Student: The target is a KTSC domain-containing protein from an unclassified Cetobacterium: MIKLNFRKIDKSPVENIYYYKEDETLLVELKSSLIYMCHDVPFDNIMDILKVIESGEDPISTIKKFNPIII

The starting antibody Fv, numbered sequentially along each chain, is: VH: EVQLVESGAEVKKPGASVKVSCKASGYTVTDYEMHWVRQAPGQRLEWMGWIDFDDGETKYSQKFQDRVTITRDTSASTAYMELSSLRSEDTAIYYCARNGETIRGRLYDIIYYYLEYWGQGTLVTVSS VL: QSALTQPASVSGSPGQSITISCTGTSSDVGVNNIGSWFQQHPGKAPKLMLYDVSTRPSGVSSRFSGSKSGNTASLTISGLQAEDEADYYCSSALIGARHVFGGGTKLTVL

Folding the sequences together gives this model.
């Protein structure tokens, strides 16, 4: 398991991003404590979420493109 | 060379507290978390919690959260685990362990969560 | 009790291959993502043998290999040697950087 630590933006709704490389499983923990689980997400597609956070846009609509399960 | 050196063995009575130290060397301590894992005789490894050396943030196992306190002294490169209200079932070897690589990037860091380096262990015996 | 189930013991003869299984039995997120294996000799700290299912740390023999199918991870030791006699633990890393360990498997080399 890896964790992606952002240097930027206390105003993002995202708290933490975790990733299981072998299963290509993305976990997105929100500041609300809601957790999205996305299956079959290649690592390069995670970059789209990071770019949205960097730009200051809402990353939730981008995360929803990966068909998340709420856990 | 990464080294984790723990404090010596301790004998405690039920109801007492114990504080184990873990001195780290050979790396930049503020880049990593320090984890604490215990092993009772003939039992499995059991994760207790971690501390971030940089900001002092902690996470505790739900089992131990009411009795464990993890602290650090960054200037001494030392982490501490304190377990209170000791019982005979707390007799165990207490290990510190460091997570794997931290890769610093421009926009984000990548932190690997495999326990790569371990202290030699500290035996804590709780007996009347 | 344990979310990660391992056989209590396995045995093999020198030169054989043996496999130790670890099966996740929890619905908790990440518990069944078994990624690490540890070797422990008596009186010593655990040694990381594998992470990310199949990746060997520097200095670990290529005789140790890992695989995963569904909720079951496997550690395979080829060319079994007397020094491989130890306890072996699987583990999962979870959200919040928490860790769960299997019950351990005692490997005996006959």
């Amino acid at each position: 398991m890896i964790k992606l630590n952002f240097r930027k933006i206390d105003k993002s709704p995202v708290e933490n991003i975790y990733y299981y490389k072998e299963d290509e499983t993305l976990l997105v923990e929100l500041k609300s404590s809601l957790i999205y689980m996305c299956h079959d997400v290649p690592f390069d597609n995670i970059m789209d979420i990071l770019k949205v956070i960097e730009s200051g846009e809402d990353p939730i609509s981008t995360i929803k493109k990966f068909n998340p399960i709420i856990i | 060379e990464v080294q984790l050196v723990e404090s010596g063995a301790e004998v405690k009575k039920p109801g007492a507290s114990v504080k184990v130290s873990c001195k780290a060397s050979g790396y930049t301590v503020t880049d990593y978390e320090m984890h604490w894992v215990r092993q009772a005789p003939g039992q499995r490894l059991e994760w207790m919690g971690w501390i971030d050396f940089d900001d002092g943030e902690t996470k505790y196992s739900q089992k131990f959260q009411d009795r464990v306190t993890i602290t650090r002294d960054t200037s001494a490169s030392t982490a501490y685990m304190e377990l209170s209200s000791l019982r005979s079932e707390d007799t165990a070897i207490y290990y510190c362990a460091r997570n794997g690589e931290t890769i610093r990037g421009r926009l984000y860091d990548i932190i690997y969560y495999y326990l790569e380096y371990w202290g030699q262990g500290t035996l804590v015996t709780v007996s009347s | 009790q344990s979310a990660l189930t391992q056989p209590a013991s396995v045995s093999g003869s020198p030169g054989q291959s043996i496999t130790i299984s670890c099966t996740g039995t929890s619905s908790d997120v990440g518990v069944n993502n078994i990624g690490s294996w540890f070797q422990q000799h008596p009186g010593k700290a655990p040694k990381l043998m594998l992470y990310d299912v199949s990746t060997r740390p520097s200095g670990v023999s290529s005789r140790f290999s890992g695989s995963k199918s569904g909720n079951t991870a496997s550690l395979t030791i080829s060319g079994l040697q007397a020094e491989d006699e130890a306890d072996y633990y699987c583990s999962s890393a979870l959200i919040g950087a928490r860790h769960v360990f299997g019950g351990g498997t005692k490997l005996t080399v006959l």

How does it sit?

Tutor: All structures and outcomes here are computed, not measured. The heavy-chain CDR-H3 runs along target Met1 to Arg7, pairing backbone to backbone, while its Tyr108 rests against target Leu4, Phe6, Met47 and Leu50. The light chain covers a neighbouring patch including target Tyr18, Tyr20, Asp23 and Leu27. This design is our first reference.

Student: With light-chain Asn33Phe/Ala97Leu, is predicted binding tightened or loosened?

Tutor: Seemingly neither. Phe33 gives up asparagine's hydrogen bond to target Asp23 but lies against Tyr20, Asp23, Thr25 and Met37, while Leu97 reaches target Tyr18. The added packing may just offset the lost bond.

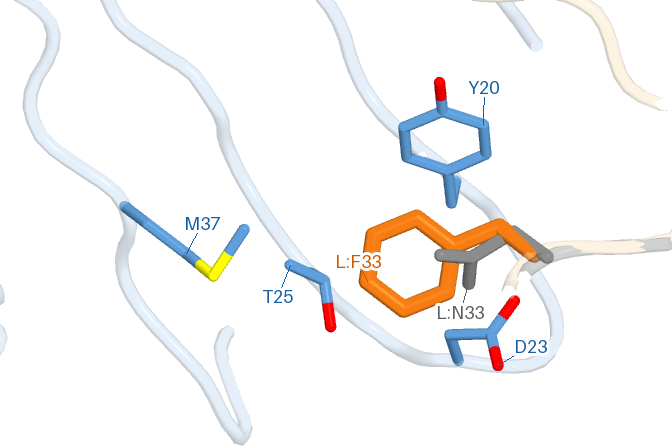
Light-chain Asn33Phe by target Tyr20, Asp23, Thr25 and Met37, with the old side chain gray, the new orange and the target blue. In every panel, a dashed line is a polar contact in that particular model; the description keeps to bonds found in a majority of the models.

Student: Might heavy-chain Ile111Leu be expected to bind more poorly?

Tutor: Yes, poorer binding is expected. This residue's backbone bond moves from target Lys3 to Met1, and the pose shifts, separating heavy-chain Asp109 from target Asn5 and Arg7. Isoleucine's beta-branching favors extended strands and may keep the pairing in register.

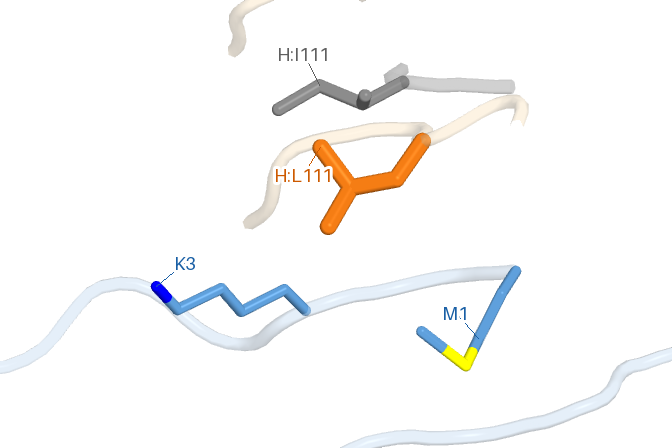
Heavy-chain Ile111Leu near target Met1 and Lys3, with the old binder laid onto the new pose.

Student: Does heavy-chain Ile110Tyr with light-chain Val29Ile give the target a stronger partner than the reference?

Tutor: No, an equivalent one is predicted. Tyr110 keeps target Ile2 but loses Leu4, and Ile29 loses valine's contacts with target Leu27 and Ile71. The pose shifts, and new salt bridges, from heavy-chain Glu57 and Lys59 to target Lys3 and Glu29 respectively, may compensate.

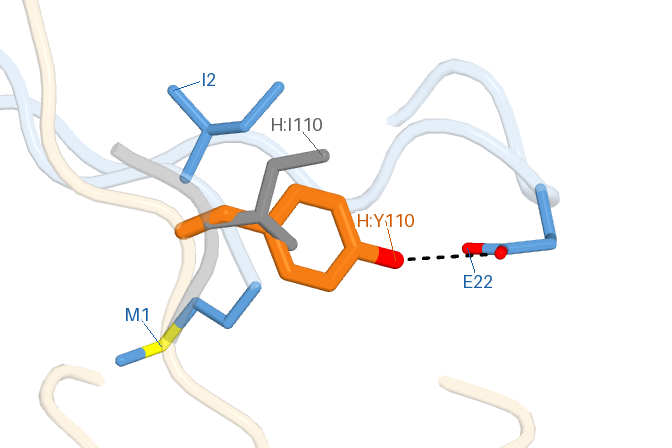
Heavy-chain Ile110Tyr near target Met1, Ile2 and Glu22, with the old binder laid onto the new pose.

Student: Does heavy-chain Ile110Arg make the binder stick better?

Tutor: No, predicted binding is worse. Hydrophobic contact with target Ile2 and Leu4 gives way to a positive charge near target Lys21, probably a repulsive pairing, and the pose moves.

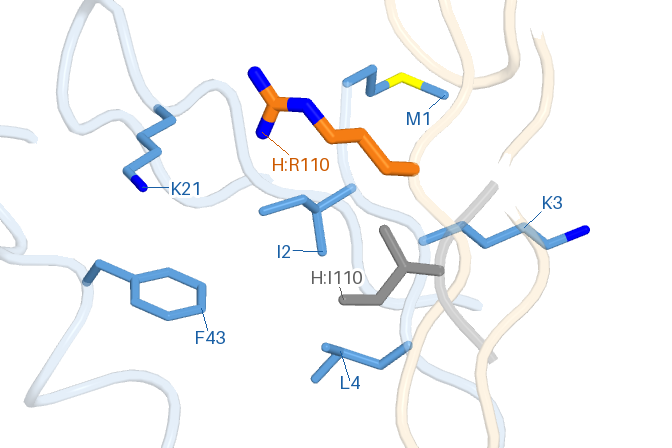
Heavy-chain Ile110Arg among target Ile2, Leu4, Lys21 and Phe43.

Student: Does heavy-chain Gly105Lys tighten or loosen binding?

Tutor: It tightens it, by the look of the prediction, and becomes the reference. Lys105 has no lasting target contact, and both glycine's backbone bond and heavy-chain Asp109's salt bridge to target Arg7 disappear. However, heavy-chain Tyr108 gains target Ile53, and heavy-chain Ile111 gains target Asn5. Replacing flexible glycine may help indirectly, by settling the loop.

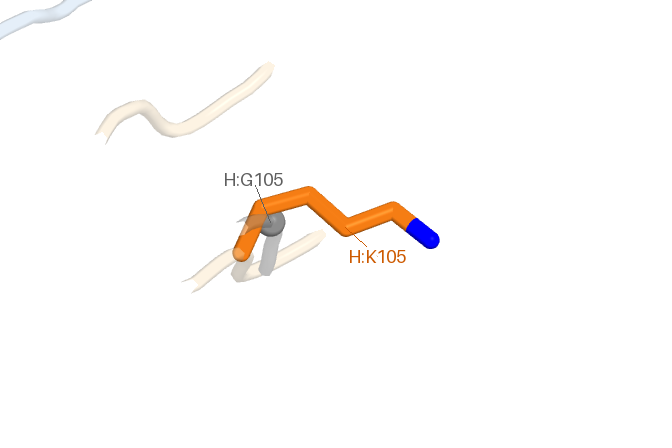
Heavy-chain Gly105Lys, with the old binder laid onto the new pose.

Student: Might heavy-chain Tyr113Gly with light-chain Leu94Val bind more poorly?

Tutor: Yes, much poorer binding is expected. Tyr113 bonded to target Met1's backbone and lay against Met1 and Lys3; glycine keeps none of this. Light-chain 94 only grazes the target either way, so I suspect the glycine, though the mutations aren't separated.

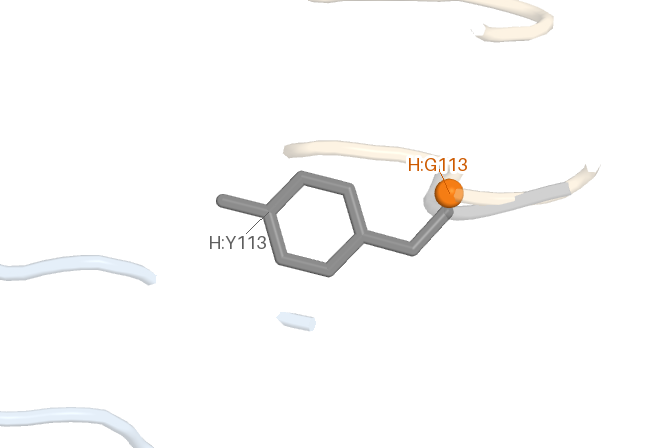
Heavy-chain Tyr113Gly, with the old binder laid onto the new pose.

Student: Could you check whether heavy-chain Tyr108Asp makes a stronger partner?

Tutor: A far weaker one is predicted. The ring nestled against target Phe6, Leu50, Ile53 and Glu54. Aspartate abandons that largely hydrophobic surface and brings a negative charge close to Glu54, likely a double penalty.

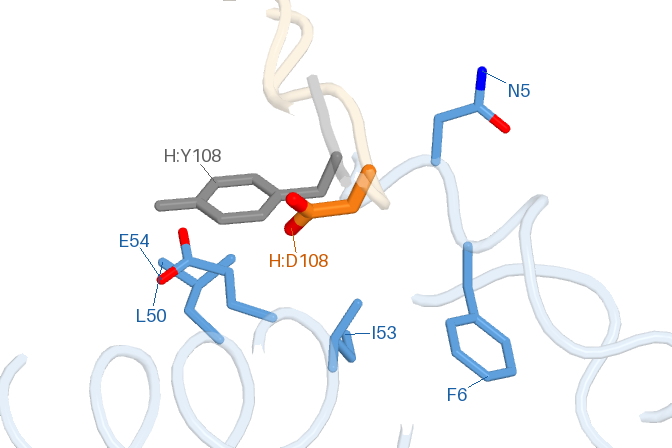
Heavy-chain Tyr108Asp beside target Phe6, Leu50, Ile53 and Glu54.

Student: Does light-chain Asp52Ala/Ser54Ala improve binding?

Tutor: No, the prediction is much worse. Both original residues merely brush target Glu22, and Asp52 also Met1, so direct contacts explain little. They may support neighbouring loops, since light-chain Asn33 loses its bond to target Asp23 and light-chain Val29 leaves target Leu27.

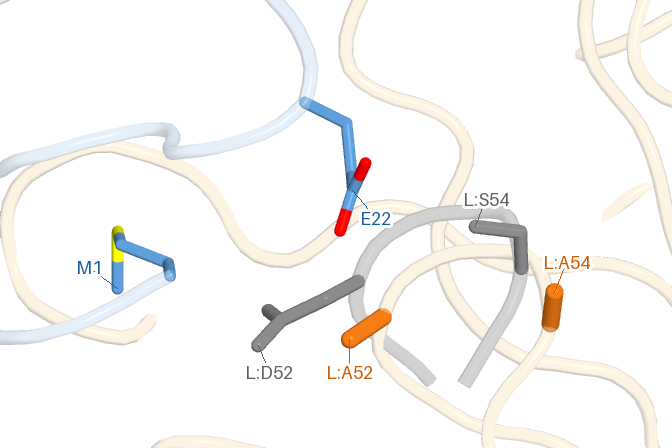
Light-chain Asp52Ala/Ser54Ala near target Met1 and Glu22.

Student: With heavy-chain Ile110Glu and light-chain Val53Thr, is binding tightened or loosened?

Tutor: Greatly loosened, according to the model. Ile110 only skims the target in this reference. Glu110 touches target Ile2, but Thr53 loses valine's contact with target Glu22, and heavy-chain Tyr108 leaves target Ile53 and Glu54 as the pose shifts. Either mutation could be responsible.

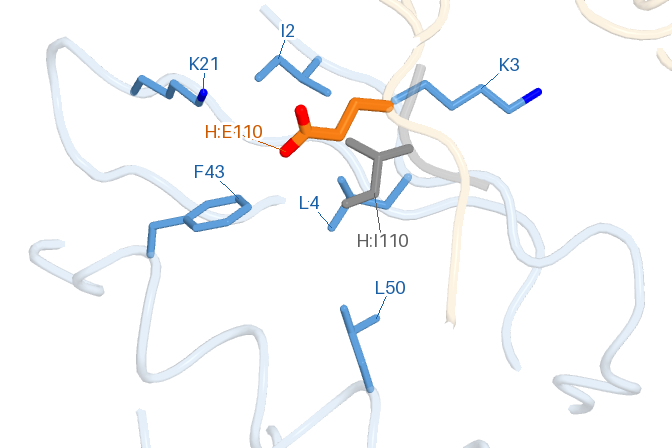
Heavy-chain Ile110Glu among target Ile2, Leu4, Lys21, Phe43 and Leu50.

Student: Might heavy-chain Ile110Arg bind more poorly now that Lys105 is present?

Tutor: Yes, far poorer binding is expected. Arginine does lie against target Ile2 and Leu4, but heavy-chain Tyr108 loses target Ile53 and Glu54. Charge seems ill-suited to this hydrophobic spot, which would also fit the glutamate result and the apparent tolerance of tyrosine.

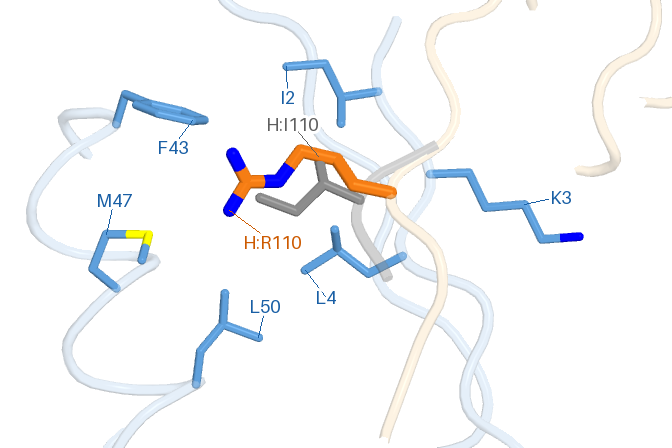
Heavy-chain Ile110Arg among target Ile2, Leu4, Phe43, Met47 and Leu50.

Student: Does heavy-chain Leu107Arg/Tyr113Glu give the target a stronger partner?

Tutor: Yes, a stronger one is predicted, and it becomes the reference. Leu107 simply rested on target Glu54. Arg107 forms a salt bridge with target Asp10 and hydrogen bonds to the backbones of Arg7, Ile53 and Glu57. Glu113 preserves tyrosine's contacts and adds a salt bridge to target Lys3, as does heavy-chain Glu33. Both new charges meet opposite ones, but neither mutation can be credited alone.

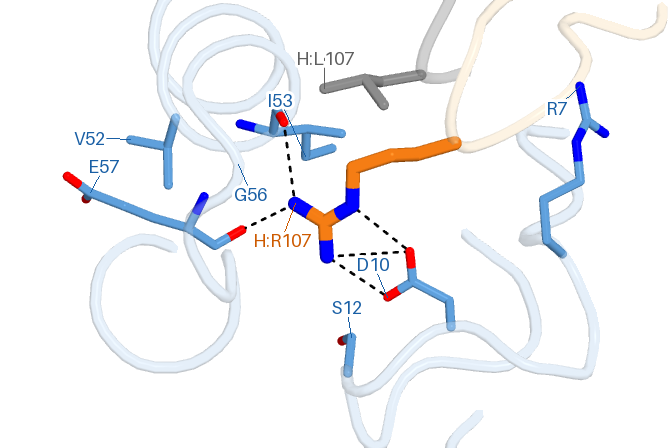
Heavy-chain Leu107Arg near target Arg7, Asp10, Ile53 and Glu57, with the old binder laid onto the new pose.

Student: Would light-chain Ala93Phe make it stick better?

Tutor: No, modelled binding is worse. Phenylalanine keeps alanine's contact with target Met1 and backbone bond to Tyr20. Its bulk may displace neighbours, because heavy-chain Glu113's salt bridge and light-chain Asn33's bond to target Asp23 both vanish.

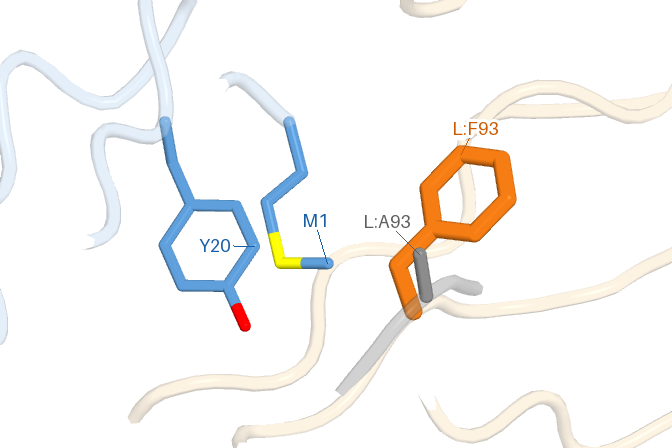
Light-chain Ala93Phe beside target Met1 and Tyr20.

Student: Is binding tightened or loosened by heavy-chain Tyr112Arg with light-chain Gly30Asn?

Tutor: Sharply loosened, the prediction suggests. Tyr112 covered target Ile2 and Gly30 grazed target Tyr20, whereas neither replacement holds a contact. The pose shifts, and heavy-chain Lys105 and Arg107 lose their backbone bonds to target Arg7. Losing the ring is a plausible cause, but so is losing glycine's flexibility.

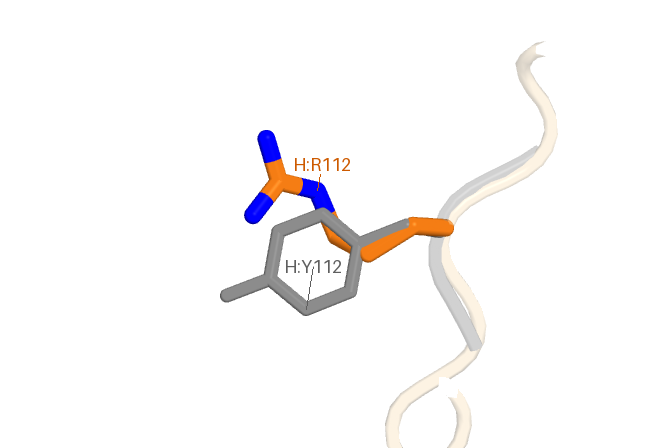
Heavy-chain Tyr112Arg, with the old binder laid onto the new pose.

Student: Might heavy-chain Tyr112Phe/Glu113Trp bind more poorly?

Tutor: Yes, much poorer binding is expected. Phe112 still covers target Ile2. Trp113 keeps the backbone bond and reaches target Tyr18, but forfeits the Lys3 salt bridge, while light-chain Val29 and Asn33 lose contacts. Tryptophan may crowd the site, although the missing Tyr112 hydroxyl could also matter.

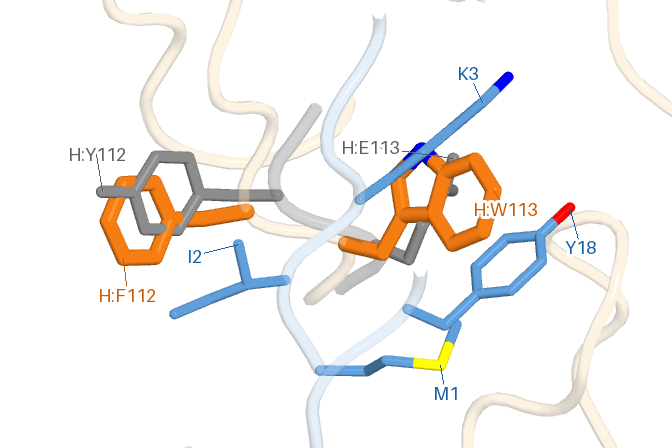
Heavy-chain Tyr112Phe/Glu113Trp near target Met1, Ile2, Lys3 and Tyr18.

Student: Does heavy-chain Asp109Lys make a stronger partner than the reference?

Tutor: No, a comparable one is predicted. The salt bridge to target Arg7 goes, as does heavy-chain Glu113's to target Lys3, but lysine keeps the backbone bond to target Asn5 and leans against that residue. The backbone apparently matters more here than the charge.

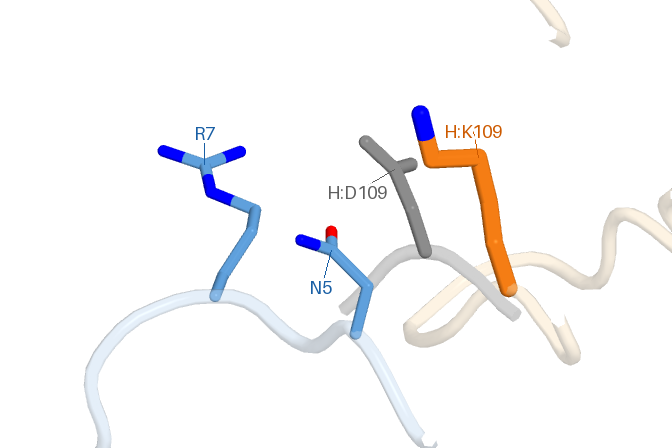
Heavy-chain Asp109Lys beside target Asn5 and Arg7.

Student: Does heavy-chain Arg106Ser improve binding?

Tutor: No, predicted binding stays roughly where it was. A backbone bond to target Arg7 is exchanged for a hydrogen bond to target Glu54, seemingly an even trade.

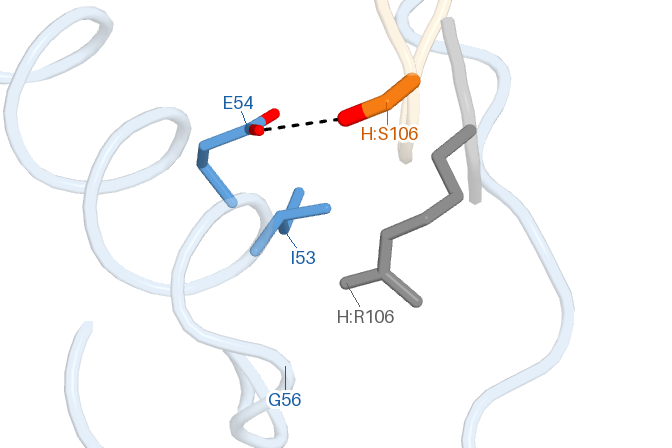
Heavy-chain Arg106Ser near target Ile53, Glu54 and Gly56.

Student: Which design comes out best overall?

Tutor: Heavy-chain Gly105Lys/Leu107Arg/Tyr113Glu, with the light chain unchanged. It is predicted to bind far better than the start, with a confidently modelled interface: VH: EVQLVESGAEVKKPGASVKVSCKASGYTVTDYEMHWVRQAPGQRLEWMGWIDFDDGETKYSQKFQDRVTITRDTSASTAYMELSSLRSEDTAIYYCARNGETIRKRRYDIIYEYLEYWGQGTLVTVSS VL: QSALTQPASVSGSPGQSITISCTGTSSDVGVNNIGSWFQQHPGKAPKLMLYDVSTRPSGVSSRFSGSKSGNTASLTISGLQAEDEADYYCSSALIGARHVFGGGTKLTVL

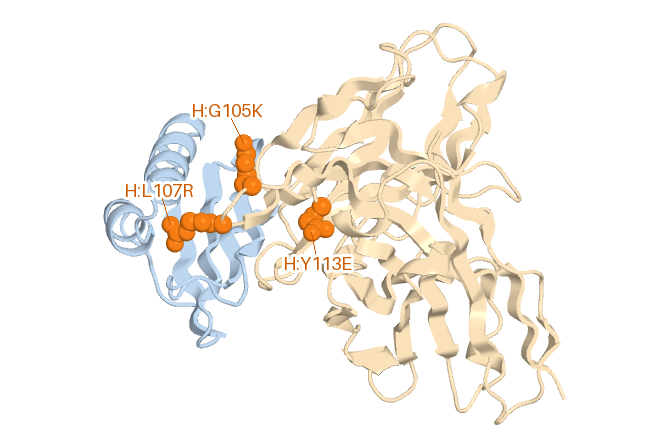
The whole final complex, with the target pale blue, the binder pale orange and the changed side chains as orange spheres.

Student: So what does this target want from a binder?

Tutor: The predictions favor a CDR-H3 paired with the backbone of target Met1, Lys3, Asn5 and Arg7. On the heavy chain, they favor Tyr108 against the surface around target Phe6 and Leu50, an uncharged, hydrophobic residue at 110, beta-branched Ile111, and probably Tyr112 over target Ile2. Lysine suits 105 better than glycine, and Arg107 and Glu113 together complement target Asp10 and Lys3. Heavy-chain 106 and 109 look more tolerant.

On the light chain, they favor a small residue at 93 and keeping Asp52 and Ser54 as a pair. They disfavor aspartate at heavy-chain 108, charge at 110, and possibly glycine or tryptophan at 113. Extra contact at a mutated residue seems to offer little when its neighbours lose theirs.